# A nanobody against a helical site on an archaeal epimerase/dehydratase

A surface that mixes hydrocarbon with charge poses a chemical problem: a binder must cover the nonpolar side chains without stripping water from polar groups and leaving them unpaired. The site considered here, on an NAD-dependent epimerase/dehydratase domain-containing protein from a Euryarchaeota archaeon, is such a surface. Its helices present leucine, isoleucine and methionine alongside arginine and glutamate. Every structure and every judgment about binding below is computed, and none is measured.

Target sequence: MPRIIHIDGVVDEFRIALVDRLQRAGADLARDIAEADVTVGLGEGASGDIVVVPSDSPHGAAKLIVRVHDLIVPSGGGEWGTGILSGWVEGVKRGDIEDRPNNAKARHWVHVRDVVDALAILTMAEGDQIAKGTIDVCGRRAWAEQDVIEEIGLLWQRYLNAIHHSHTPESLSDVPSPVRASDVTHSNRPDLGPLHNALINASGEGWHPLVPMRTALMELIALSGG

Starting nanobody sequence: EVQLVESGGGLVQAGGSLRLFCAASGFTFSEYFMAWLRQAPGKRREWVALILLYGYTKYADSVKDRFTISRDNAKNTVSLQMNSLKPEDTAIYFCARIDSNFNLLWGQGTQVTVSS

Computed backbone of the complex, before any changes:
């Protein structure tokens, strides 16, 4: 019997990604909440068996609360907080960064694919594998804002070269990613232990985001205007 | 060795349809962005369509709503469905792989000719 899920919330790219992932996991969507095995509420103020909110946004009644921090939705995340990355991409393309980087500030960027994969596991869990309480979700690695902007700049130049040059590719293929350990020693990363343990209990695998930051930035660059 | 082999090109009447295929081998196909480009006689190579890892697509304005890019990760193929073809779509069409540094690899191409 397929697991029947009722989802409530604004229809945005995050919800679309989650619905797609649940259906690939074998779930059916309920039209009537009374038919659902699990109810999922998305966004500020939502209620349900599982509630997913951006960061520390308020939520209604829930058995499981999932707080998603530093989410990347390459096609546009709306209220899920990806506007700063899109702004940096636009600034790099114009040659002008309106939002100056805060070198002491780090974020734990996580791709929407990794988040909806985890949410599907948690939503499809049954019996003693059902998670309860509060779980924070973000990337494992700290990313200083300056390092991200520099990576966007590098990738933008490579994008331009790929579009405009069909015959000079060799010198850029060996340029190492500026993705390396940050000198920033202050990390405000939420405790990922509850997420890790819930995923082990539900699937046997812990929290191991798979989408590299570089891939996410490439998607942002490719999907942005022009 | 990495290979991209285009097929499905040919001669078609204006208003007709054609489907191009690209068979990929020698790399982990599901990990790369894929694209179609084209080059008309005497013109620069231009982007036609782009498909990312999770189904996101982007199209050149000149082909939007007429062309559809798709991928089949199980078969290591990319396809381009071309509808409502116009004489200005006449070109050699190339399949391209885009790696994590925006380096492109493309095949030999397949000729599409649209007669009026």
């Amino acid at each position: 019997m397929p697991r029947i899920i009722h989802i409530d919330g604004v229809v945005d790219e995050f919800r679309i990604a989650l619905v797609d992932r649940l259906q690939r996991a074998g779930a059916d969507l309920a039209r009537d909440i009374a038919e659902a095995d699990v109810t999922v509420g998305l966004g500020e103020g939502a209620s349900g068996d599982i509630v997913v909110v951006p960061s520390d946004s308020p939520h209604g009644a829930a058995k499981l609360i999932v707080r998603v921090h530093d989410l990347i939705v390459p096609s546009g995340g709306g209220e899920w907080g990806t506007g700063i990355l899109s702004g940096w991409v636009e600034g790099v393309k114009r040659g002008d960064i309106e939002d100056r980087p805060n070198n002491a500030k780090a974020r734990h960027w996580v791709h929407v694919r990794d988040v909806v994969d985890a949410l599907a596991i948690l939503t499809m869990a049954e019996g003693d594998q059902i998670a309860k309480g509060t779980i924070d979700v973000c990337g494992r690695r700290a990313w200083a804002e300056q390092d991200v902007i520099e990576e966007i700049g590098l990738l933008w130049q490579r994008y331009l070269n790929a579009i405009h040059h069909s015959h000079t590719p060799e010198s850029l293929s060996d340029v190492p990613s500026p993705v390396r350990a940050s000198d920033v020693t202050h990390s405000n990363r939420p405790d990922l232990g509850p997420l890790h343990n819930a995923l082990i209990n539900a699937s046997g695998e812990g929290w191991h985001p798979l989408v590299p930051m570089r891939t996410a930035l490439m998607e942002l660059i490719a999907l942005s205007g022009g | 060795e990495v290979q991209l082999v285009e097929s499905g090109g040919g001669l078609v009447q204006a208003g007709g349809s054609l489907r191009l295929f690209c068979a990929a081998s020698g790399f982990t196909f599901s990990e790369y962005f894929m694209a179609w480009l084209r080059q008309a006689p005497g013109k620069r190579r231009e982007w036609v369509a782009l498909i990312l890892l999770y189904g996101y697509t982007k199209y050149a304005d000149s082909v939007k709503d007429r062309f559809t890019i798709s991928r089949d990760n199980a078969k290591n193929t990319v396809s381009l469905q071309m509808n409502s073809l116009k004489p200005e779509d006449t070109a050699i069409y190339f399949c391209a792989r885009i790696d994590s540094n925006f380096n492109l690899l493309w095949g030999q191409g397949t000729q599409v000719t649209v007669s009026s």

Residues are numbered sequentially along each chain, without an antibody numbering scheme. In the starting model, the binder's CDR3 loop places Phe102 among target Leu155, Arg158, Tyr159, Met218 and Ile221. Phe33 of CDR1 lies against target Thr215, Met218 and Glu219, while CDR2 covers the area around Ala222 and Leu223. Each round alters the template, meaning the leading design at that point, and is compared with it.

## CDR2 and CDR3 against the helices

Round 1 puts tyrosine in place of the binder's Leu50, in CDR2, and predicted binding is stronger. Leucine only grazes target Ala222. Tyrosine rests against that residue and forms hydrogen bonds with its backbone and with target Tyr159, while binder Leu52 also gains contact with Ala222. A long ring with a polar tip seems to suit a spot offering both a methyl group and hydrogen-bond partners. Tyr50 enters the template.

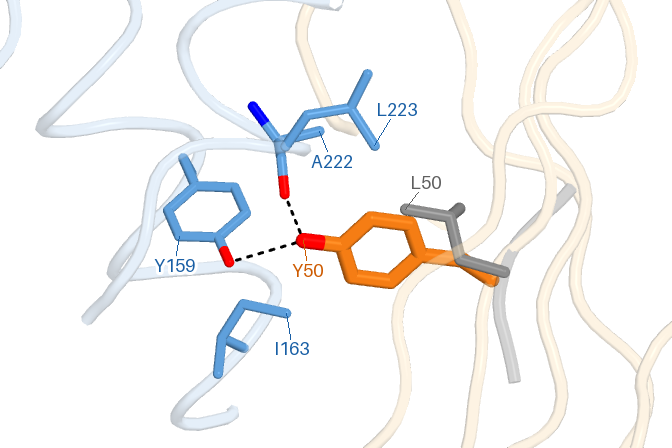
Tyrosine in place of Leu50 near target Tyr159 and Ala222, with the old side chain gray, the new one orange and target residues blue. Dashes in these pictures mark polar contacts in a single prediction; only those that persist from model to model count as bonds in the text.

With tyrosine in place of Phe102 in CDR3, the round 2 design scores far below the template. The ring keeps target Leu155, Arg158, Tyr159 and Met218, loses Ile221 and adds a hydrogen bond to the Met218 backbone. This modest exchange does not explain so large a drop. The template keeps phenylalanine.

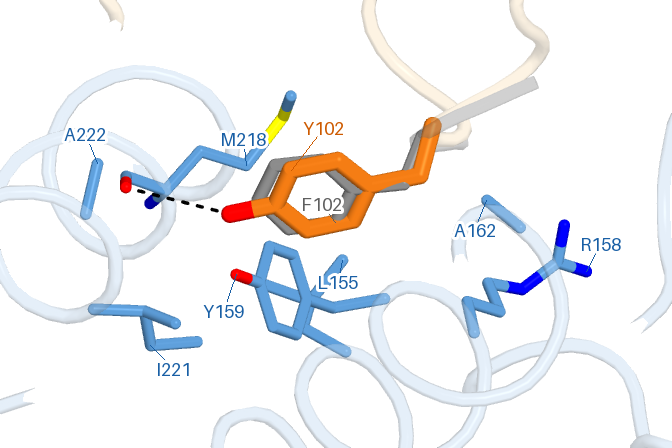
Tyrosine in place of Phe102, among target Leu155, Arg158, Tyr159, Met218 and Ile221.

Round 3 tries methionine in place of Asn101, also in CDR3, and gives a poorer predicted binder. Asparagine hydrogen-bonds to target Arg158 and Arg214. Methionine lies against both and reaches Ser177, but retains only a backbone hydrogen bond to Arg158. Added nonpolar contact is probably a poor substitute for an amide beside these arginines, and Asn101 stays.

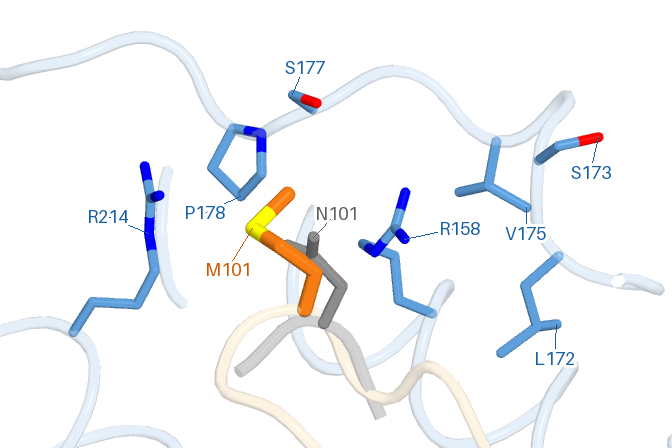
Methionine in place of Asn101, with target Arg158, Ser177 and Arg214.

Isoleucine in place of Leu104, in round 4, comes out far behind in the prediction. Leucine at this end of CDR3 touches target Ala162, whereas the variant cannot be placed reliably on the target. Isoleucine branches closer to the backbone and may disturb the loop, although there are no dependable contacts to test that idea. Leucine is retained.

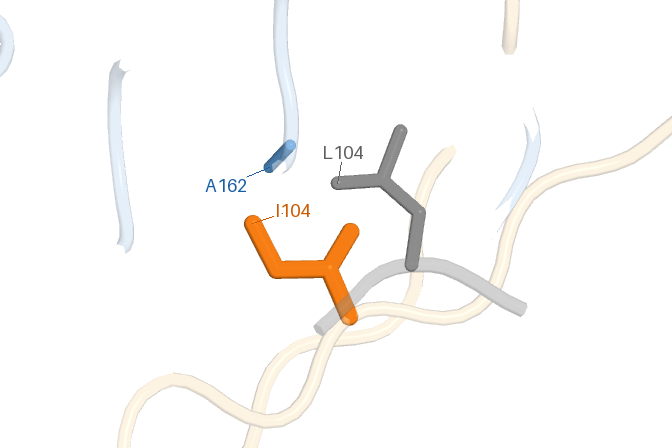
Isoleucine in place of Leu104, beside target Ala162.

## The Met218–Leu223 face and its surroundings

Round 5 combines tryptophan in place of Phe33 in CDR1 with aspartate in place of Ser100 in CDR3, and the design scores above the template. Tryptophan keeps the contacts with target Met218 and Glu219 and extends to Ala222. Aspartate, like serine, only brushes target Arg214 and Met218. Elsewhere, binder Arg44 meets His164, Lys58 bonds to the Leu223 backbone, and the Asn101 backbone bonds to Arg158. Binder Trp47, Leu52 and Tyr54 lose contact with Ile163, Ala222 and His111, respectively. The broader ring is a plausible contributor, but this round cannot separate the changes. Both are carried forward.

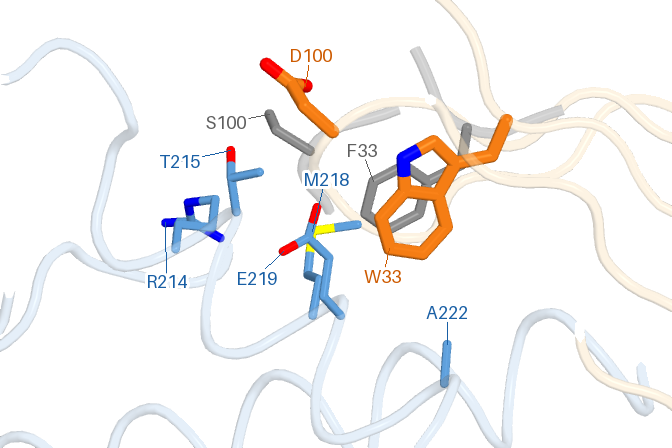
Tryptophan in place of Phe33 and aspartate in place of Ser100, with target Arg214, Met218, Glu219 and Ala222.

In round 6, phenylalanine in place of Tyr56 in CDR2 makes predicted binding weaker. In the current template, tyrosine hydrogen-bonds to target Glu13 and lies against Glu13, Pro74 and Leu223. Phenylalanine keeps Leu223 and picks up Ser75 but loses the others. The hydroxyl appears to tie the ring to the glutamate, so the template retains Tyr56.

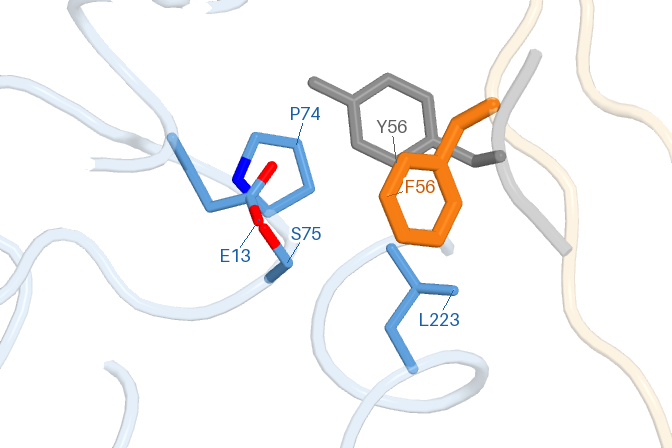
Phenylalanine in place of Tyr56, near target Glu13, Pro74, Ser75 and Leu223.

Tyrosine in place of Trp33, together with serine in place of Tyr56, gives a far poorer predicted binder in round 7. No trustworthy arrangement of the complex emerges. Both side chains shrink, one where the template covers target Met218, Glu219 and Ala222, the other where it bridges Glu13 and Leu223. Either could be responsible, and neither is adopted.

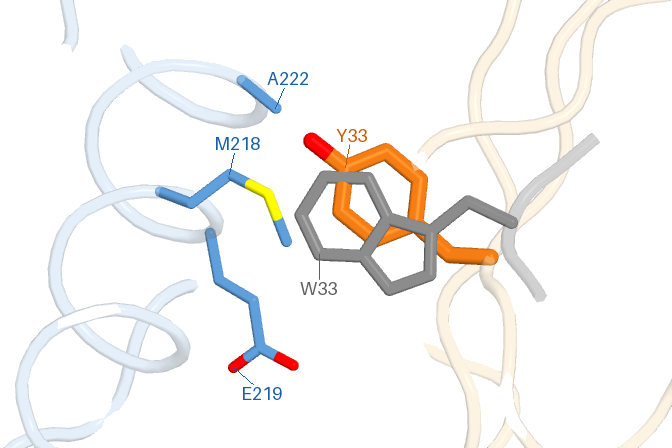
Tyrosine in place of Trp33, beside target Met218, Glu219 and Ala222.

Round 8 places asparagine where the binder has Asp100, and the design scores about level with the template. Both residues make only glancing contact with target Arg214 and Met218. The negative charge therefore seems to add little, despite the nearby arginine. Aspartate remains.

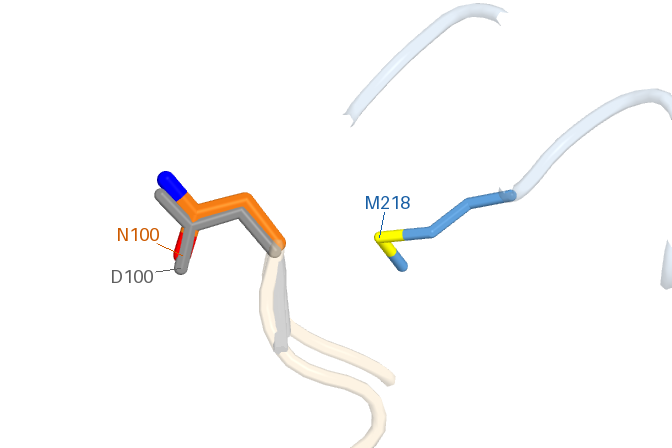
Asparagine in place of Asp100, near target Met218.

With tyrosine in place of Leu52 in CDR2, the round 9 design is expected to be a much weaker binder. Leucine fits against target Glu219 and Leu223, while the variant has no convincing bound position. A long, rigid ring may crowd this part of the helix, though that is only an inference. The change is discarded.

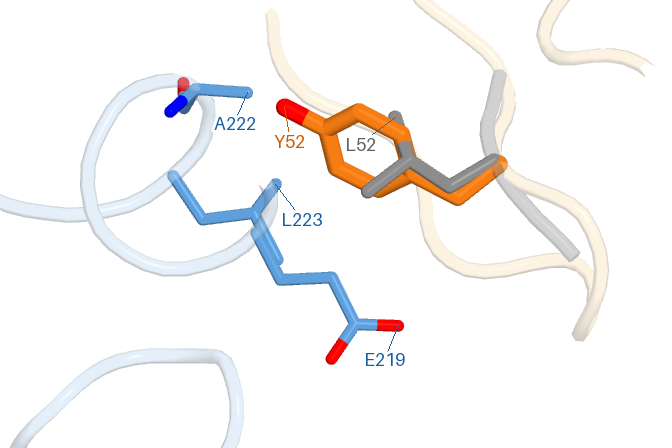
Tyrosine in place of Leu52, with the variant laid onto the earlier design's pose beside target Glu219, Ala222 and Leu223.

Round 10 pairs asparagine in place of Tyr50 with methionine in place of Leu52, and comes out far behind in the prediction. Asparagine hardly reaches target Tyr159 and Ala222, and the hydrogen bond to Tyr159 disappears. Methionine preserves leucine's contacts and adds Ala222, while binder Trp47 and Tyr54 regain Ile163 and His111. The contacts point toward the shortened residue 50, but methionine is not tested alone. The template is unchanged.

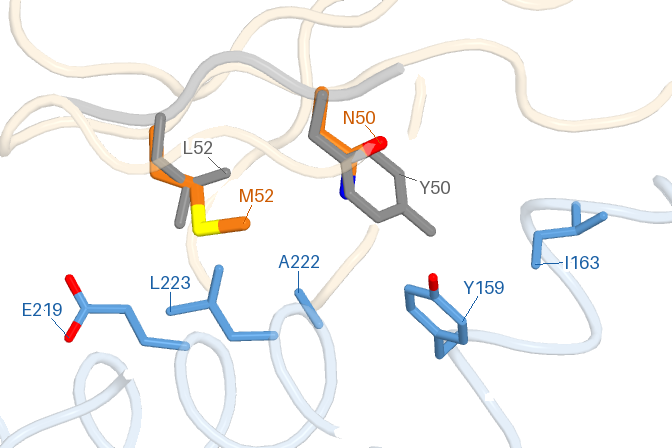
Asparagine in place of Tyr50 and methionine in place of Leu52, with target Tyr159, Glu219, Ala222 and Leu223.

## Around Tyr159 and Met218

Tyrosine in place of the binder's Leu104 scores below the template in round 11. The ring keeps target Ala162 and adds Ile163, but binder Arg44 loses His164. Taken with the isoleucine result, this suggests that leucine's shape matters more here than extra surface. Leu104 stays.

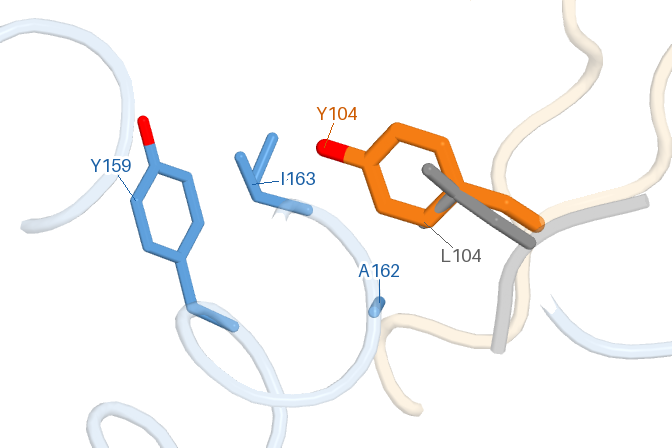
Tyrosine in place of Leu104, near target Tyr159, Ala162 and Ile163.

Round 12 introduces valine in place of Phe29 in CDR1 and serine in place of Asp100, and predicted binding is much weaker. Neither residue at 29 makes persistent contact with the target, and serine only skims Arg214, Thr215 and Met218. However, binder Asn101 and Phe102 both stop resting against target Arg158. Phenylalanine at 29 commonly supports CDR1 from within, so an indirect effect on the loops is possible, but the changes are not separated. Both are dropped.

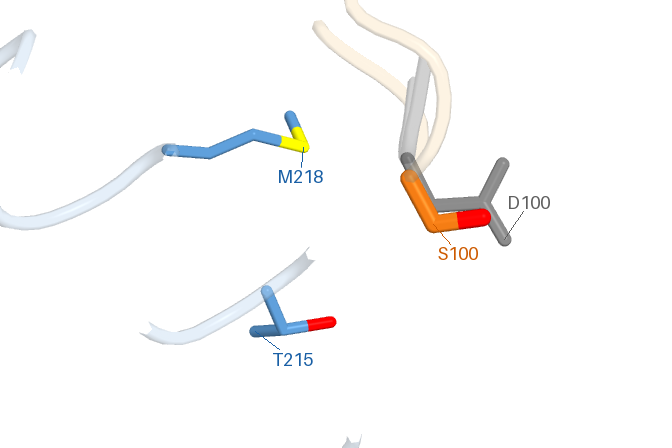
Serine in place of Asp100, near target Thr215 and Met218.

In round 13, phenylalanine in place of Asp100 leaves predicted binding essentially unchanged. Even this large ring makes only marginal contact with target Arg214, Thr215 and Met218, although binder Tyr50 recovers its hydrogen bond to the Ala222 backbone. Acid, amide and aromatic side chains thus fare alike here, suggesting a peripheral position. The template keeps aspartate.

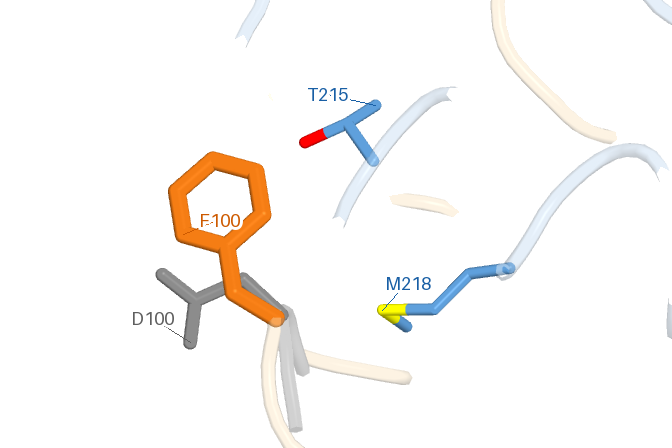
Phenylalanine in place of Asp100, near target Thr215 and Met218.

Round 14 returns to tyrosine in place of Phe102, and the design comes out ahead in the prediction. As in round 2, the ring gives up target Ile221 and gains a hydrogen bond to the Met218 backbone. This time binder Trp47 also regains Ile163 and Tyr50 bonds to the Ala222 backbone, while Arg44 and Lys58 no longer lie against His164 and Leu223. The local contacts cannot explain the reversal. The template now carries Trp33 and Asp100, both close to Met218, and they may alter how the hydroxyl is accommodated. Tyr102 joins the template.

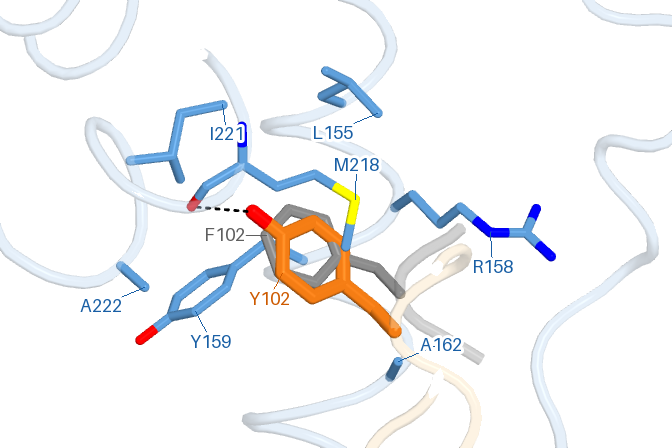
Tyrosine in place of Phe102, with target Leu155, Arg158, Tyr159, Met218 and Ile221.

Aspartate in place of Ile98 in CDR3 yields a far poorer predicted binder in round 15. Isoleucine has only a light contact with target Ile163, yet the variant finds no reliable placement. A charge may be costly in these nonpolar surroundings, or isoleucine may help shape the loop. Ile98 is kept.

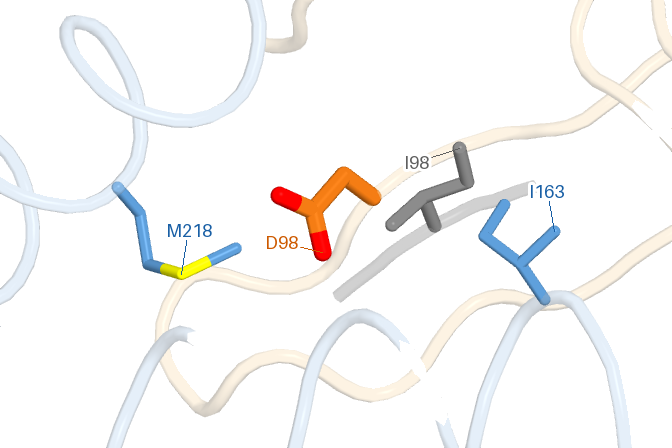
Aspartate in place of Ile98, near target Ile163 and Met218.

With phenylalanine in place of Tyr50, the round 16 design is expected to be a weaker binder. Removing the hydroxyl eliminates the hydrogen bonds to target Tyr159 and the Ala222 backbone, and the ring scarcely meets either residue. Leucine, asparagine and phenylalanine all engage this spot poorly, which suggests that it needs both reach and a polar tip. Tyr50 stays.

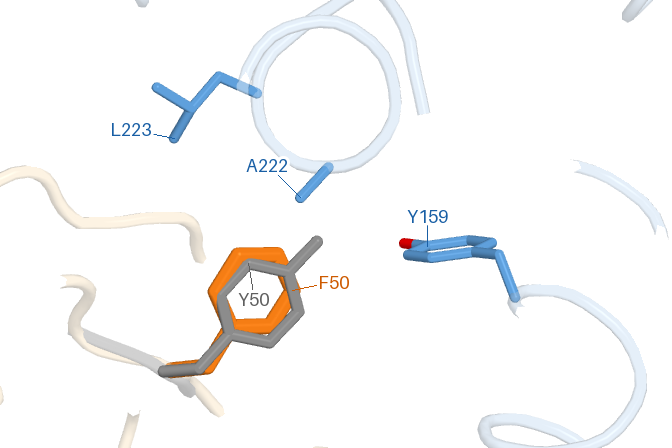
Phenylalanine in place of Tyr50, near target Tyr159, Ala222 and Leu223.

## The assembled interface

The best design overall is that of round 14, carrying Trp33, Tyr50, Asp100 and Tyr102. It scores far above the starting nanobody, and its interface is predicted with confidence.

Final nanobody sequence: EVQLVESGGGLVQAGGSLRLFCAASGFTFSEYWMAWLRQAPGKRREWVAYILLYGYTKYADSVKDRFTISRDNAKNTVSLQMNSLKPEDTAIYFCARIDDNYNLLWGQGTQVTVSS

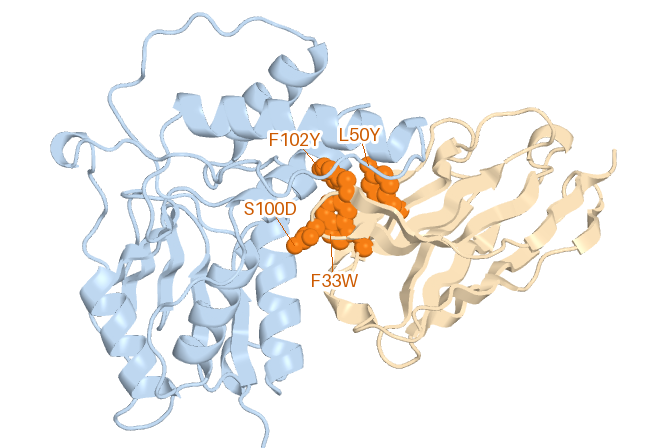
The whole final complex, with the target pale blue, the binder pale orange and side chains that differ from the start shown as orange spheres.

Against this target, the predictions favor aromatic side chains that cover the helices while pairing their polar groups. On the binder, that means tyrosine at 50 for target Tyr159 and the Ala222 backbone, and tyrosine at 56 for Glu13 and Leu223. Position 102 calls for a ring among target Leu155, Arg158, Tyr159 and Met218, with tyrosine preferred only in the template containing Trp33 and Asp100. Tryptophan at 33 spans target Met218, Glu219 and Ala222, although its contribution is never isolated.

Around these rings, the predictions favor asparagine at 101 for target Arg158 and Arg214, leucine at 52 and 104, and isoleucine at 98. Position 100, which bonds to Arg214 through its backbone in the final model, tolerates varied side chains. The predictions disfavor removing the hydroxyl at 50 or 56, methionine at 101, tyrosine at 52, isoleucine or tyrosine at 104, and a negative charge at 98.